# Design review of a nanobody against a PIN family protein

A phenylalanine on one of the target's helices was the most distinctive residue of this site, lying among small nonpolar side chains with an acidic stretch and a loop nearby. The target was a putative toxin-antitoxin system toxin component of the PIN family, from the PVC group, and the sequence may be a single domain of it. All structures and outcomes described here were computed, and none was measured.

Target sequence: MKQLPRIVIDTNVFLSALRSRQGASSKLLSQVGDKRFVTCISAPLIFEYEATAKREQRPKKPAEKDIDDILDYLCAVGEAVKTSYLWRPMAKDPQDEMLVELAVAGGCGRIITFNKRDLPDVGRIGIKLQTPKEFLMEMEK

Starting nanobody: EVQLVESGGGLVQAGESLRLSCAASGSISGASWVGWYRQPPGKQREGVAAIFENGGADYAESVKGRFAISKANAKNTVYLQMNSLRPEDTAVYYCKVTIGGTGYWGQGTQVTVSS

This is the structural model for those sequences.
Amino acid sequence: MKQLPRIVIDTNVFLSALRSRQGASSKLLSQVGDKRFVTCISAPLIFEYEATAKREQRPKKPAEKDIDDILDYLCAVGEAVKTSYLWRPMAKDPQDEMLVELAVAGGCGRIITFNKRDLPDVGRIGIKLQTPKEFLMEMEK
Amino acid sequence: EVQLVESGGGLVQAGESLRLSCAASGSISGASWVGWYRQPPGKQREGVAAIFENGGADYAESVKGRFAISKANAKNTVYLQMNSLRPEDTAVYYCKVTIGGTGYWGQGTQVTVSS
Repeated sequence: MKQLPRIVIDTNVFLSALRSRQGASSKLLSQVGDKRFVTCISAPLIFEYEATAKREQRPKKPAEKDIDDILDYLCAVGEAVKTSYLWRPMAKDPQDEMLVELAVAGGCGRIITFNKRDLPDVGRIGIKLQTPKEFLMEMEK
Repeated sequence: EVQLVESGGGLVQAGESLRLSCAASGSISGASWVGWYRQPPGKQREGVAAIFENGGADYAESVKGRFAISKANAKNTVYLQMNSLRPEDTAVYYCKVTIGGTGYWGQGTQVTVSS
């Protein structure tokens, strides 16, 4: 069997999955733990998911219990990786640097994100930037 | 079902150290996630530190180098060693354990750091 793809899910994709149950972000999140790909997580990333999801102000915001349940699931089925600073920072935004650090430390070839323009050129170190839809279409081939 | 009880909080001066303990009513050796969180006054609860199932530990940036998380599986106890405390570390500290995809939270212990 081929090695499973290893991915990092950007916070904006996690939040998109909470906002809509019918989009590619929600579909991707529902497949975490299905053993078709490995989802890498770190403590800072999980903490960021929680803080951002609970702080978001919008109509029909998910209940905090629902956010907690999804985070508990990610902690149970994700592959947790200890992160450390890159020798040379690749991103100006600390949040984006956290994603790249996790991807490097976890050997993840993909970061799943909507904000490809704002991330550094990680292709030079073998990391693809994909939307949830792009990744899911690739998995179906 | 696992119950968690934190202890070791108190009032300390800036620069001092404090060790928090979290006693679990059952085994924590199989937990996928063991963590400490804190809620500063008037703010949302935030993550502080975590130990993963593989034994690795990681921290929020604000506490790296000052705090150390550990667990003693034989005692079903989680610890947070807090060194070089600052007034901004003032918060209610909670432990959390995720077992079987379910998260269990303690009731919290108050830590107050005066300047």

Residues are numbered sequentially along each chain, without an antibody numbering scheme. In the starting model, the target's phenylalanine, F47, touched binder W33, Y37 and A60. Binder W33 also met target A43, I46 and C75, while binder S32 hydrogen bonded to the C75 backbone. The binder's CDR2 ran along the target loop from A80 to T83, and its CDR3 faced target D72. A script chose the mutations and applied them to the incumbent, the best design at that point.

Variant 1. The combination of F to I at position 52, K to Y at position 96 and G to K at position 103 was worth a look, because it was predicted to impair binding severely. Binder F52 had rested against target A43 and A80 to K82. Binder K96 had formed a salt bridge with target D72, which also hydrogen bonded to the backbone of binder G103. The variant could not be placed reliably on the target. Losing an aromatic ring, losing a charge and crowding a glycine site were all plausible causes, and the starting design remained the incumbent.

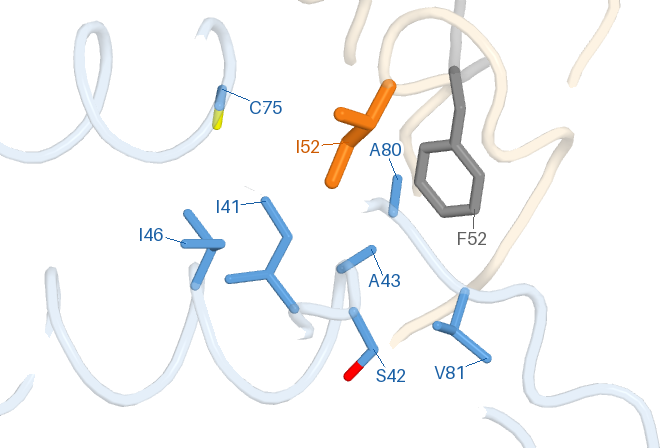
F to I at position 52, with the old side chain in gray, the new one in orange and target residues, including A43, I46, C75 and A80, in blue. The close-ups each come from a single predicted structure, whose polar contacts are dashed; the text counts only contacts that most of the models share.

Variant 2. A CDR2 mutation, F to Y at position 52 in the binder, strengthened predicted binding. The tyrosine kept the contacts with target A43, A80 and V81, exchanged K82 for S42, and added a hydrogen bond to the A43 backbone. Binder D58 moved from target A43 and K82 toward P44, and binder Q44 lost its bond to the backbone of target A51. In this arrangement the hydroxyl probably helped by finding a polar partner while the ring still covered nonpolar surface. This variant became the incumbent.

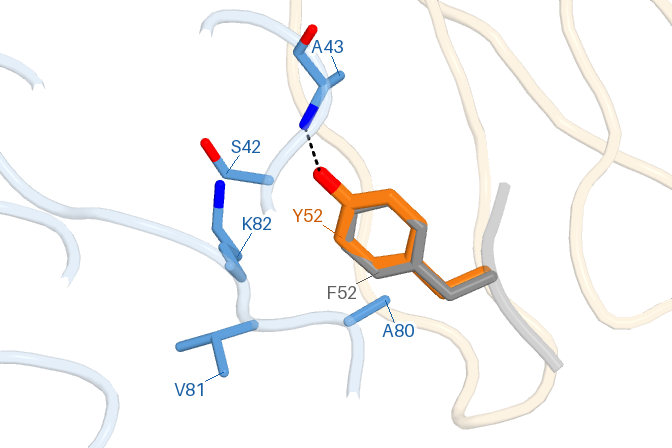
F to Y at position 52, with target S42, A43, A80, V81 and K82.

Variant 3. The modeled complex suggested that I to L at position 99, versus the incumbent, did not appreciably change binding. Neither side chain at this CDR3 position kept up a contact with the target, so exchanging one branched hydrocarbon for its isomer had little to act on. The mutation was not kept.

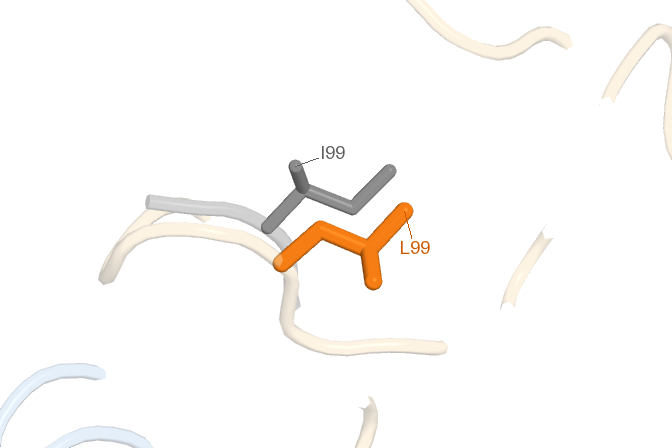
I to L at position 99, with no target residue near enough to be drawn.

Variant 4. D to S at position 58 was worth a look, because it greatly impaired predicted binding. Binder D58 had hydrogen bonded to the backbone and side chain of target T83 and leaned on P44. Serine only grazed these residues and their neighbors. Although still polar, it probably lacked the reach and the carboxylate oxygens needed to hold the target loop. The incumbent kept its aspartate.

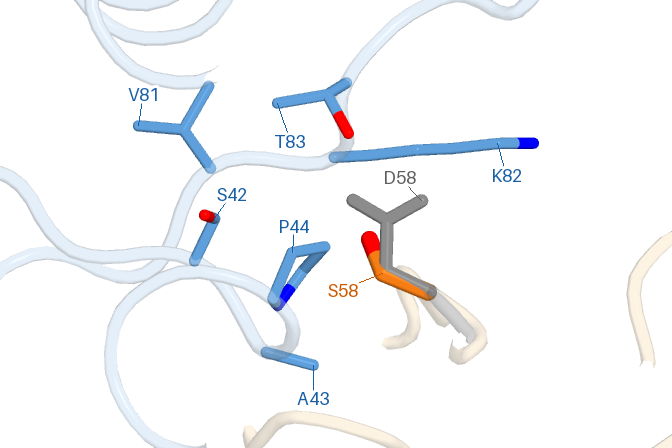
D to S at position 58, with target residues including A43, P44, K82 and T83.

Variant 5. A CDR3 mutation, T to S at position 98 in the binder, left predicted binding about as it was. Threonine had rested against target D72, whereas serine hydrogen bonded to it and touched C75. Binder W33 gained contact with target I41, S42 and A80. However, binder S32 and N54 lost their bonds to the backbones of target C75 and A80, respectively, and binder Y52 drew back from target A43. The gains and losses apparently balanced, and the mutation was not adopted.

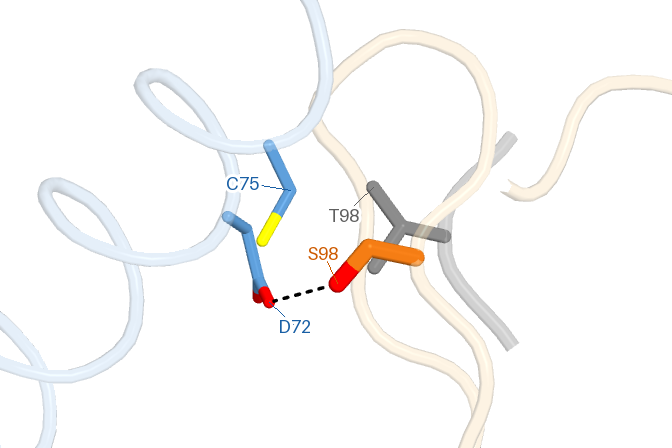
T to S at position 98, with target D72 and C75.

Variant 6. The modeled complex suggested that G to V at position 56, T to S at position 98 and I to L at position 99 together loosened binding relative to the incumbent. Binder V56 settled against target K82, which glycine had only brushed. Binder S98 bonded to target D72, and L99 stayed out of contact. The bonds from binder S32 and N54 were lost again, though Q44, D58 and A60 gained contacts. The mutations at 98 and 99 had each been neutral alone, which pointed to the valine or the combination, but the contacts offered no clear cause. None was kept.

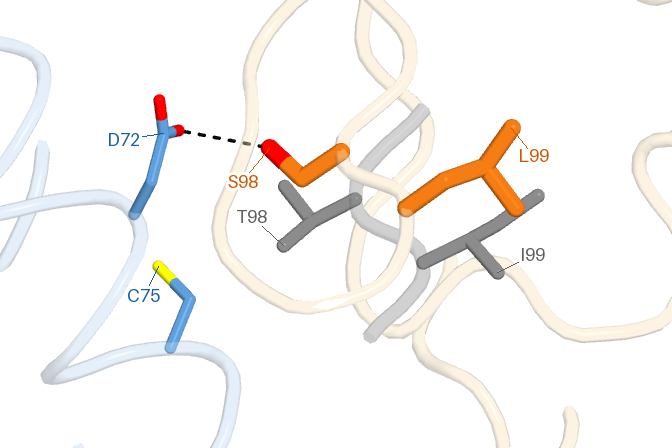
T to S at position 98 and I to L at position 99, with target D72 and C75.

Variant 7. D to R at position 58 was worth a look, because it was computed to impair binding by a wide margin. No dependable complex emerged. A short, acidic hydrogen bond acceptor at target T83 had become a long, basic donor, close to target K82. Together with the serine result, this suggested that the position needed the particular size and chemistry of aspartate. The incumbent was retained.

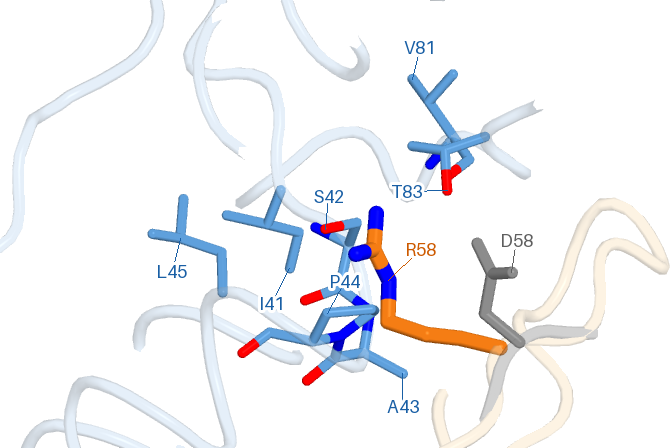
D to R at position 58, with the variant laid onto the earlier design's pose beside target residues including A43, P44, V81 and T83.

Variant 8. A CDR2 mutation, Y to S at position 59 in the binder, left modeled binding essentially unchanged. Both residues had only glancing contact with target P44. The ring apparently contributed little to the interface, even though it sat next to the sensitive binder D58. The serine was not carried forward.

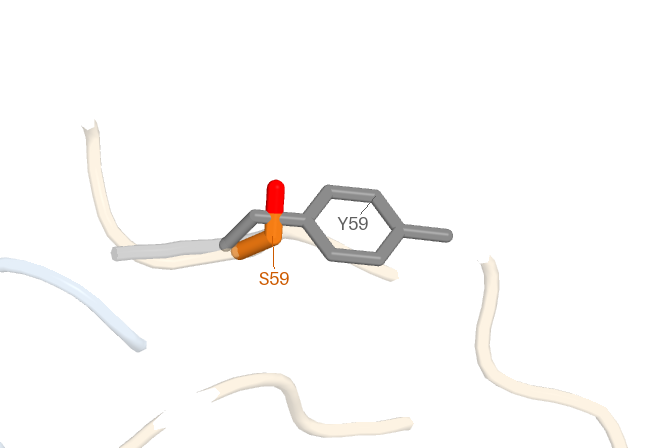
Y to S at position 59, with no target residue within drawing range.

Variant 9. The modeled complex suggested that S to Y at position 32, versus the incumbent, loosened binding sharply. Serine had hydrogen bonded to the backbone of target C75, while tyrosine lay against A80 instead. That bond had disappeared in variant 5 without a net penalty, so its loss was unlikely to be the whole explanation. The ring may have been too bulky to sit close to the target helix. The mutation was dropped.

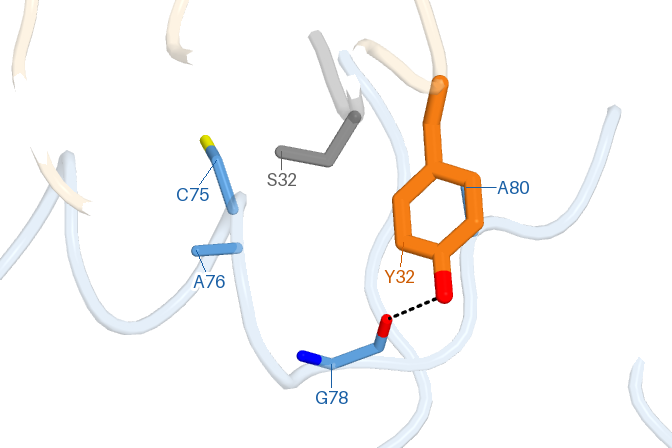
S to Y at position 32, with target C75, A76, G78 and A80.

Variant 10. W to Y at position 33 was worth a look, because it caused a large fall in predicted binding. Binder W33 had covered the nonpolar patch of target A43, I46 and C75, and with tyrosine the binder's placement became uncertain. The smaller ring probably filled the patch less well, and it brought a hydroxyl to a surface with few polar partners. Tryptophan stayed.

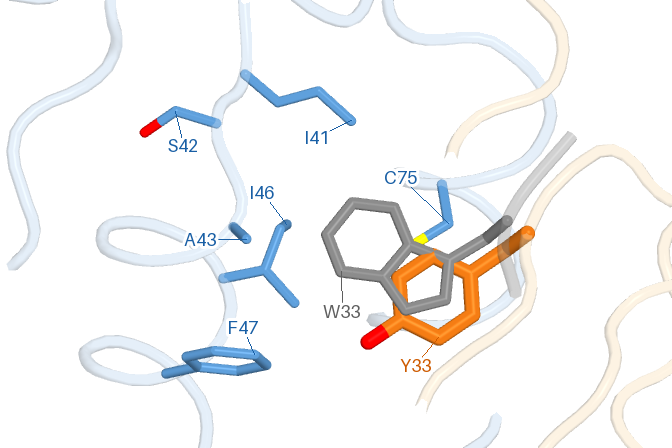
W to Y at position 33, with target residues including A43, I46, F47 and C75.

Variant 11. A CDR2 mutation, Y to A at position 52 in the binder, weakened predicted binding. Tyrosine had spanned target S42, A43, A80 and V81 and bonded to the A43 backbone, whereas alanine made only faint contact with A80. Binder S32 also lost its bond to target C75, although binder Q44 regained its bond to target A51. Removing the ring likely left the space between helix and loop underfilled. The incumbent stood.

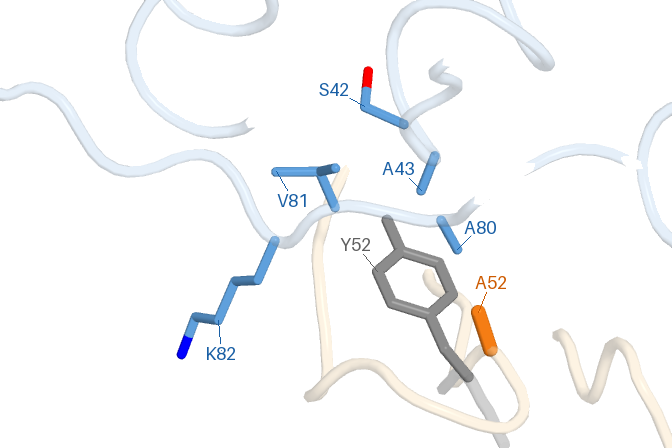
Y to A at position 52, with target S42, A43, A80, V81 and K82.

Variant 12. The modeled complex suggested that Y to V at position 59 made no real difference to binding against the incumbent. Valine, like tyrosine and serine, merely skimmed target P44. With aromatic, polar and branched side chains all faring alike, the position appeared peripheral. The mutation was not kept.

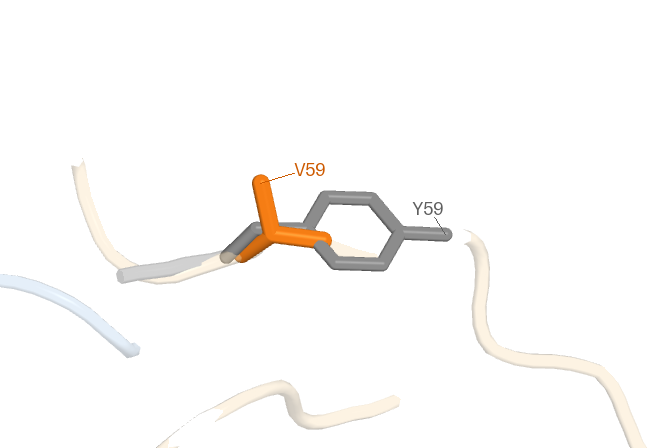
Y to V at position 59, with no target residue close enough to appear.

Variant 13. Y to W at position 52 was worth a look, because it hardly moved predicted binding. Tryptophan gave up target S42 and A43, lay along A80 to K82, and hydrogen bonded to the A80 backbone, a bond that binder N54 lost. Binder D58 left target P44 and formed a salt bridge with K82, while binder W33 reached target I41. The site seemed able to house a larger aromatic by trading contacts. Tyrosine remained in the incumbent.

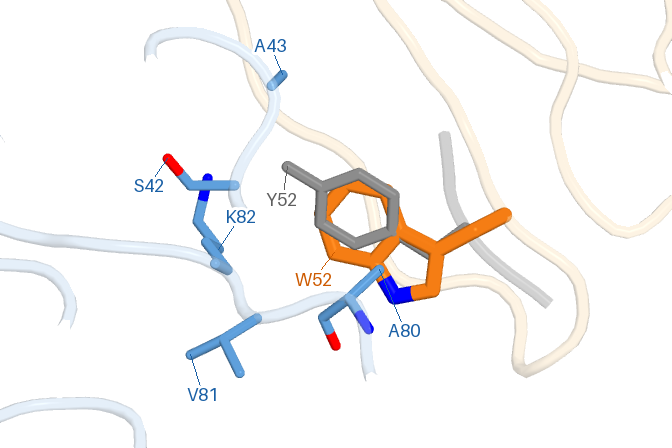
Y to W at position 52, with target S42, A43, A80, V81 and K82.

Variant 14. Mutations in CDR2 and CDR3 of the binder, Y to N at position 52, Y to R at position 59 and G to S at position 103, together weakened predicted binding greatly. The model gave no trustworthy arrangement from which to read new contacts. Asparagine removed the ring beside target A43 and A80, arginine added charge near target P44, and serine added a side chain where the backbone had bonded to target D72. The alanine result made position 52 a suspect, but no mutation was isolated. All were discarded.

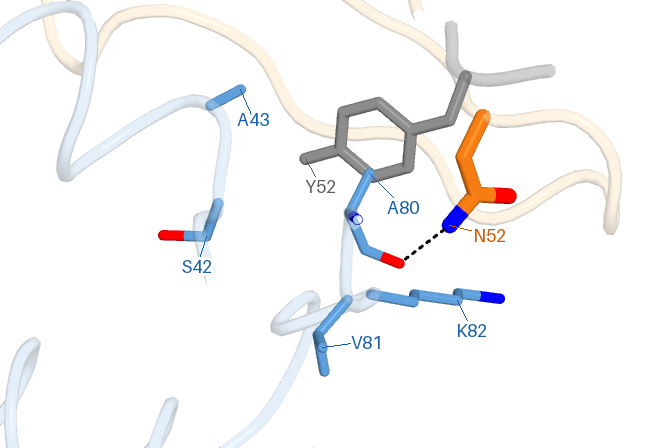
Y to N at position 52, with target S42, A43, A80, V81 and K82.

Variant 15. The modeled complex suggested that W to Y at position 33, A to T at position 57 and G to A at position 103 loosened binding far below that of the incumbent. The binder sat differently, and its Y33 touched target A43 and C75 but not I46. Binder T57 preserved the backbone bond to target K82, while binder A103 touched target D72 without glycine's hydrogen bond. Binder S32, Y52 and N54 also lost contacts. The tyrosine at 33 had been very costly alone and could have accounted for the result, so the other mutations could not be judged. The incumbent was unchanged.

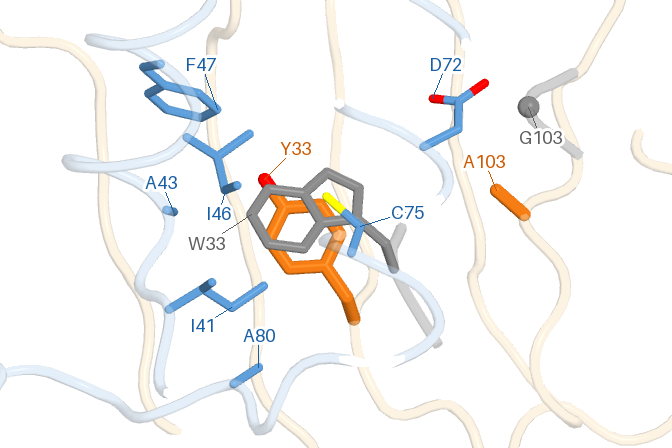
W to Y at position 33 and G to A at position 103, with target residues including A43, I46, F47, D72 and C75.

Variant 16. The combination of Y to F at position 52, G to V at position 56 and I to L at position 99 was worth a look, because it improved predicted binding. The binder resettled, and F52, without the bond to the target A43 backbone, lay among target I41, S42, A43, I46, C75 and A80. Binder V56 covered target A80 to K82, much as F52 had at the start, while L99 still had no lasting contact. Binder S32 switched its hydrogen bonding from target C75 to D72, and binder W33 and D58 lost contact with target A43 and P44, respectively. Valine on the loop and phenylalanine in the nonpolar patch may have complemented each other, since V56 had been part of a losing variant alongside Y52 and S98. No mutation could be credited alone, and all were carried into the new incumbent.

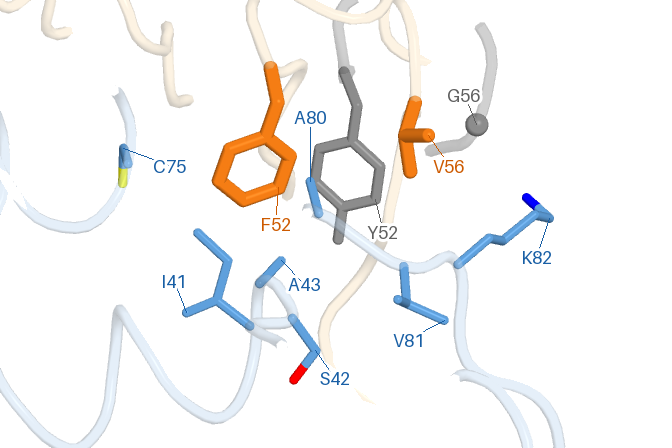
Y to F at position 52 and G to V at position 56, with target residues including I41, A43, C75, A80 and K82.

Variant 17. Mutations across the binder's CDRs, S to K at position 32, A to P at position 57 and G to L at position 100, together weakened predicted binding. Lysine lost serine's hydrogen bonds to target D72 and its contact with C75, keeping only A76. Proline, which has no backbone NH, lost the bond to target K82. Leucine found no stable partner where glycine had brushed target D72. Binder N54 and V56 also let go of target A80, and binder R45 of target R55. Positions 32 and 57 were the likelier causes, though they were not separated, and nothing was kept.

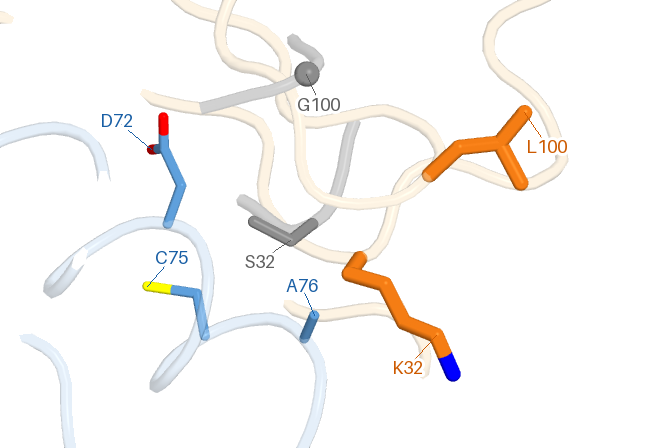
S to K at position 32 and G to L at position 100, with target D72, C75 and A76.

Variant 18. The modeled complex suggested that A to F at position 50, versus the incumbent, loosened binding drastically. Alanine had lightly touched target A43 and F47, and with phenylalanine no credible binding mode was found. The light contact may have reflected a narrow gap with no room for a ring. The mutation was rejected.

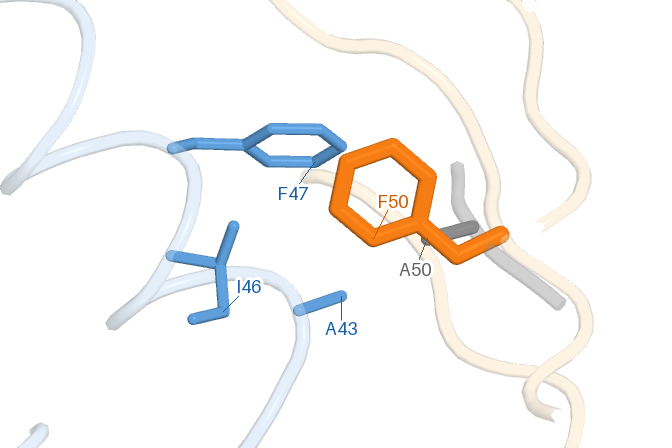
A to F at position 50, with target A43, I46 and F47.

The best design overall was variant 16, which had a confidently modeled interface and was predicted to bind better than the start. Position 52 had returned to phenylalanine, so the net mutations were G to V at position 56 and I to L at position 99.

Final nanobody: EVQLVESGGGLVQAGESLRLSCAASGSISGASWVGWYRQPPGKQREGVAAIFENGVADYAESVKGRFAISKANAKNTVYLQMNSLRPEDTAVYYCKVTLGGTGYWGQGTQVTVSS

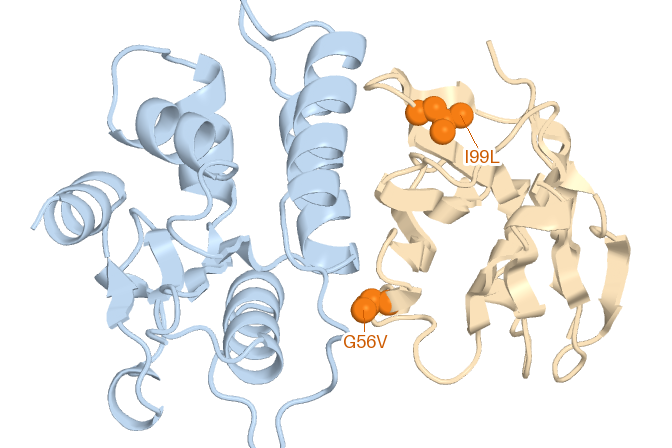
The whole final complex, with the target in pale blue, the binder in pale orange and the side chains that differ from the start as orange spheres.

The predictions favored aromatic cover over the target's nonpolar patch of I41, A43, I46, F47 and C75. That meant tryptophan at binder position 33 and a ring at 52, where tyrosine or tryptophan served beside G56 and phenylalanine did best in the company of V56 and L99. Along the target loop from A80 to T83, they favored aspartate at binder position 58, and the best design also kept hydrogen bonds from N54 and the backbone of A57. On the acidic side, a small polar residue at binder position 32 suited target D72 and C75, while binder K96 paired with target E50 and D68 in the final model.

The predictions argued against tyrosine at binder position 32 or 33, phenylalanine at 50, alanine at 52, and serine or arginine at 58. Proline at 57 and replacements of K96 or G103 appeared only in losing combinations, so the evidence against them was weaker. Positions 59, 98 and 99 tolerated the single mutations tried, with no predicted gain.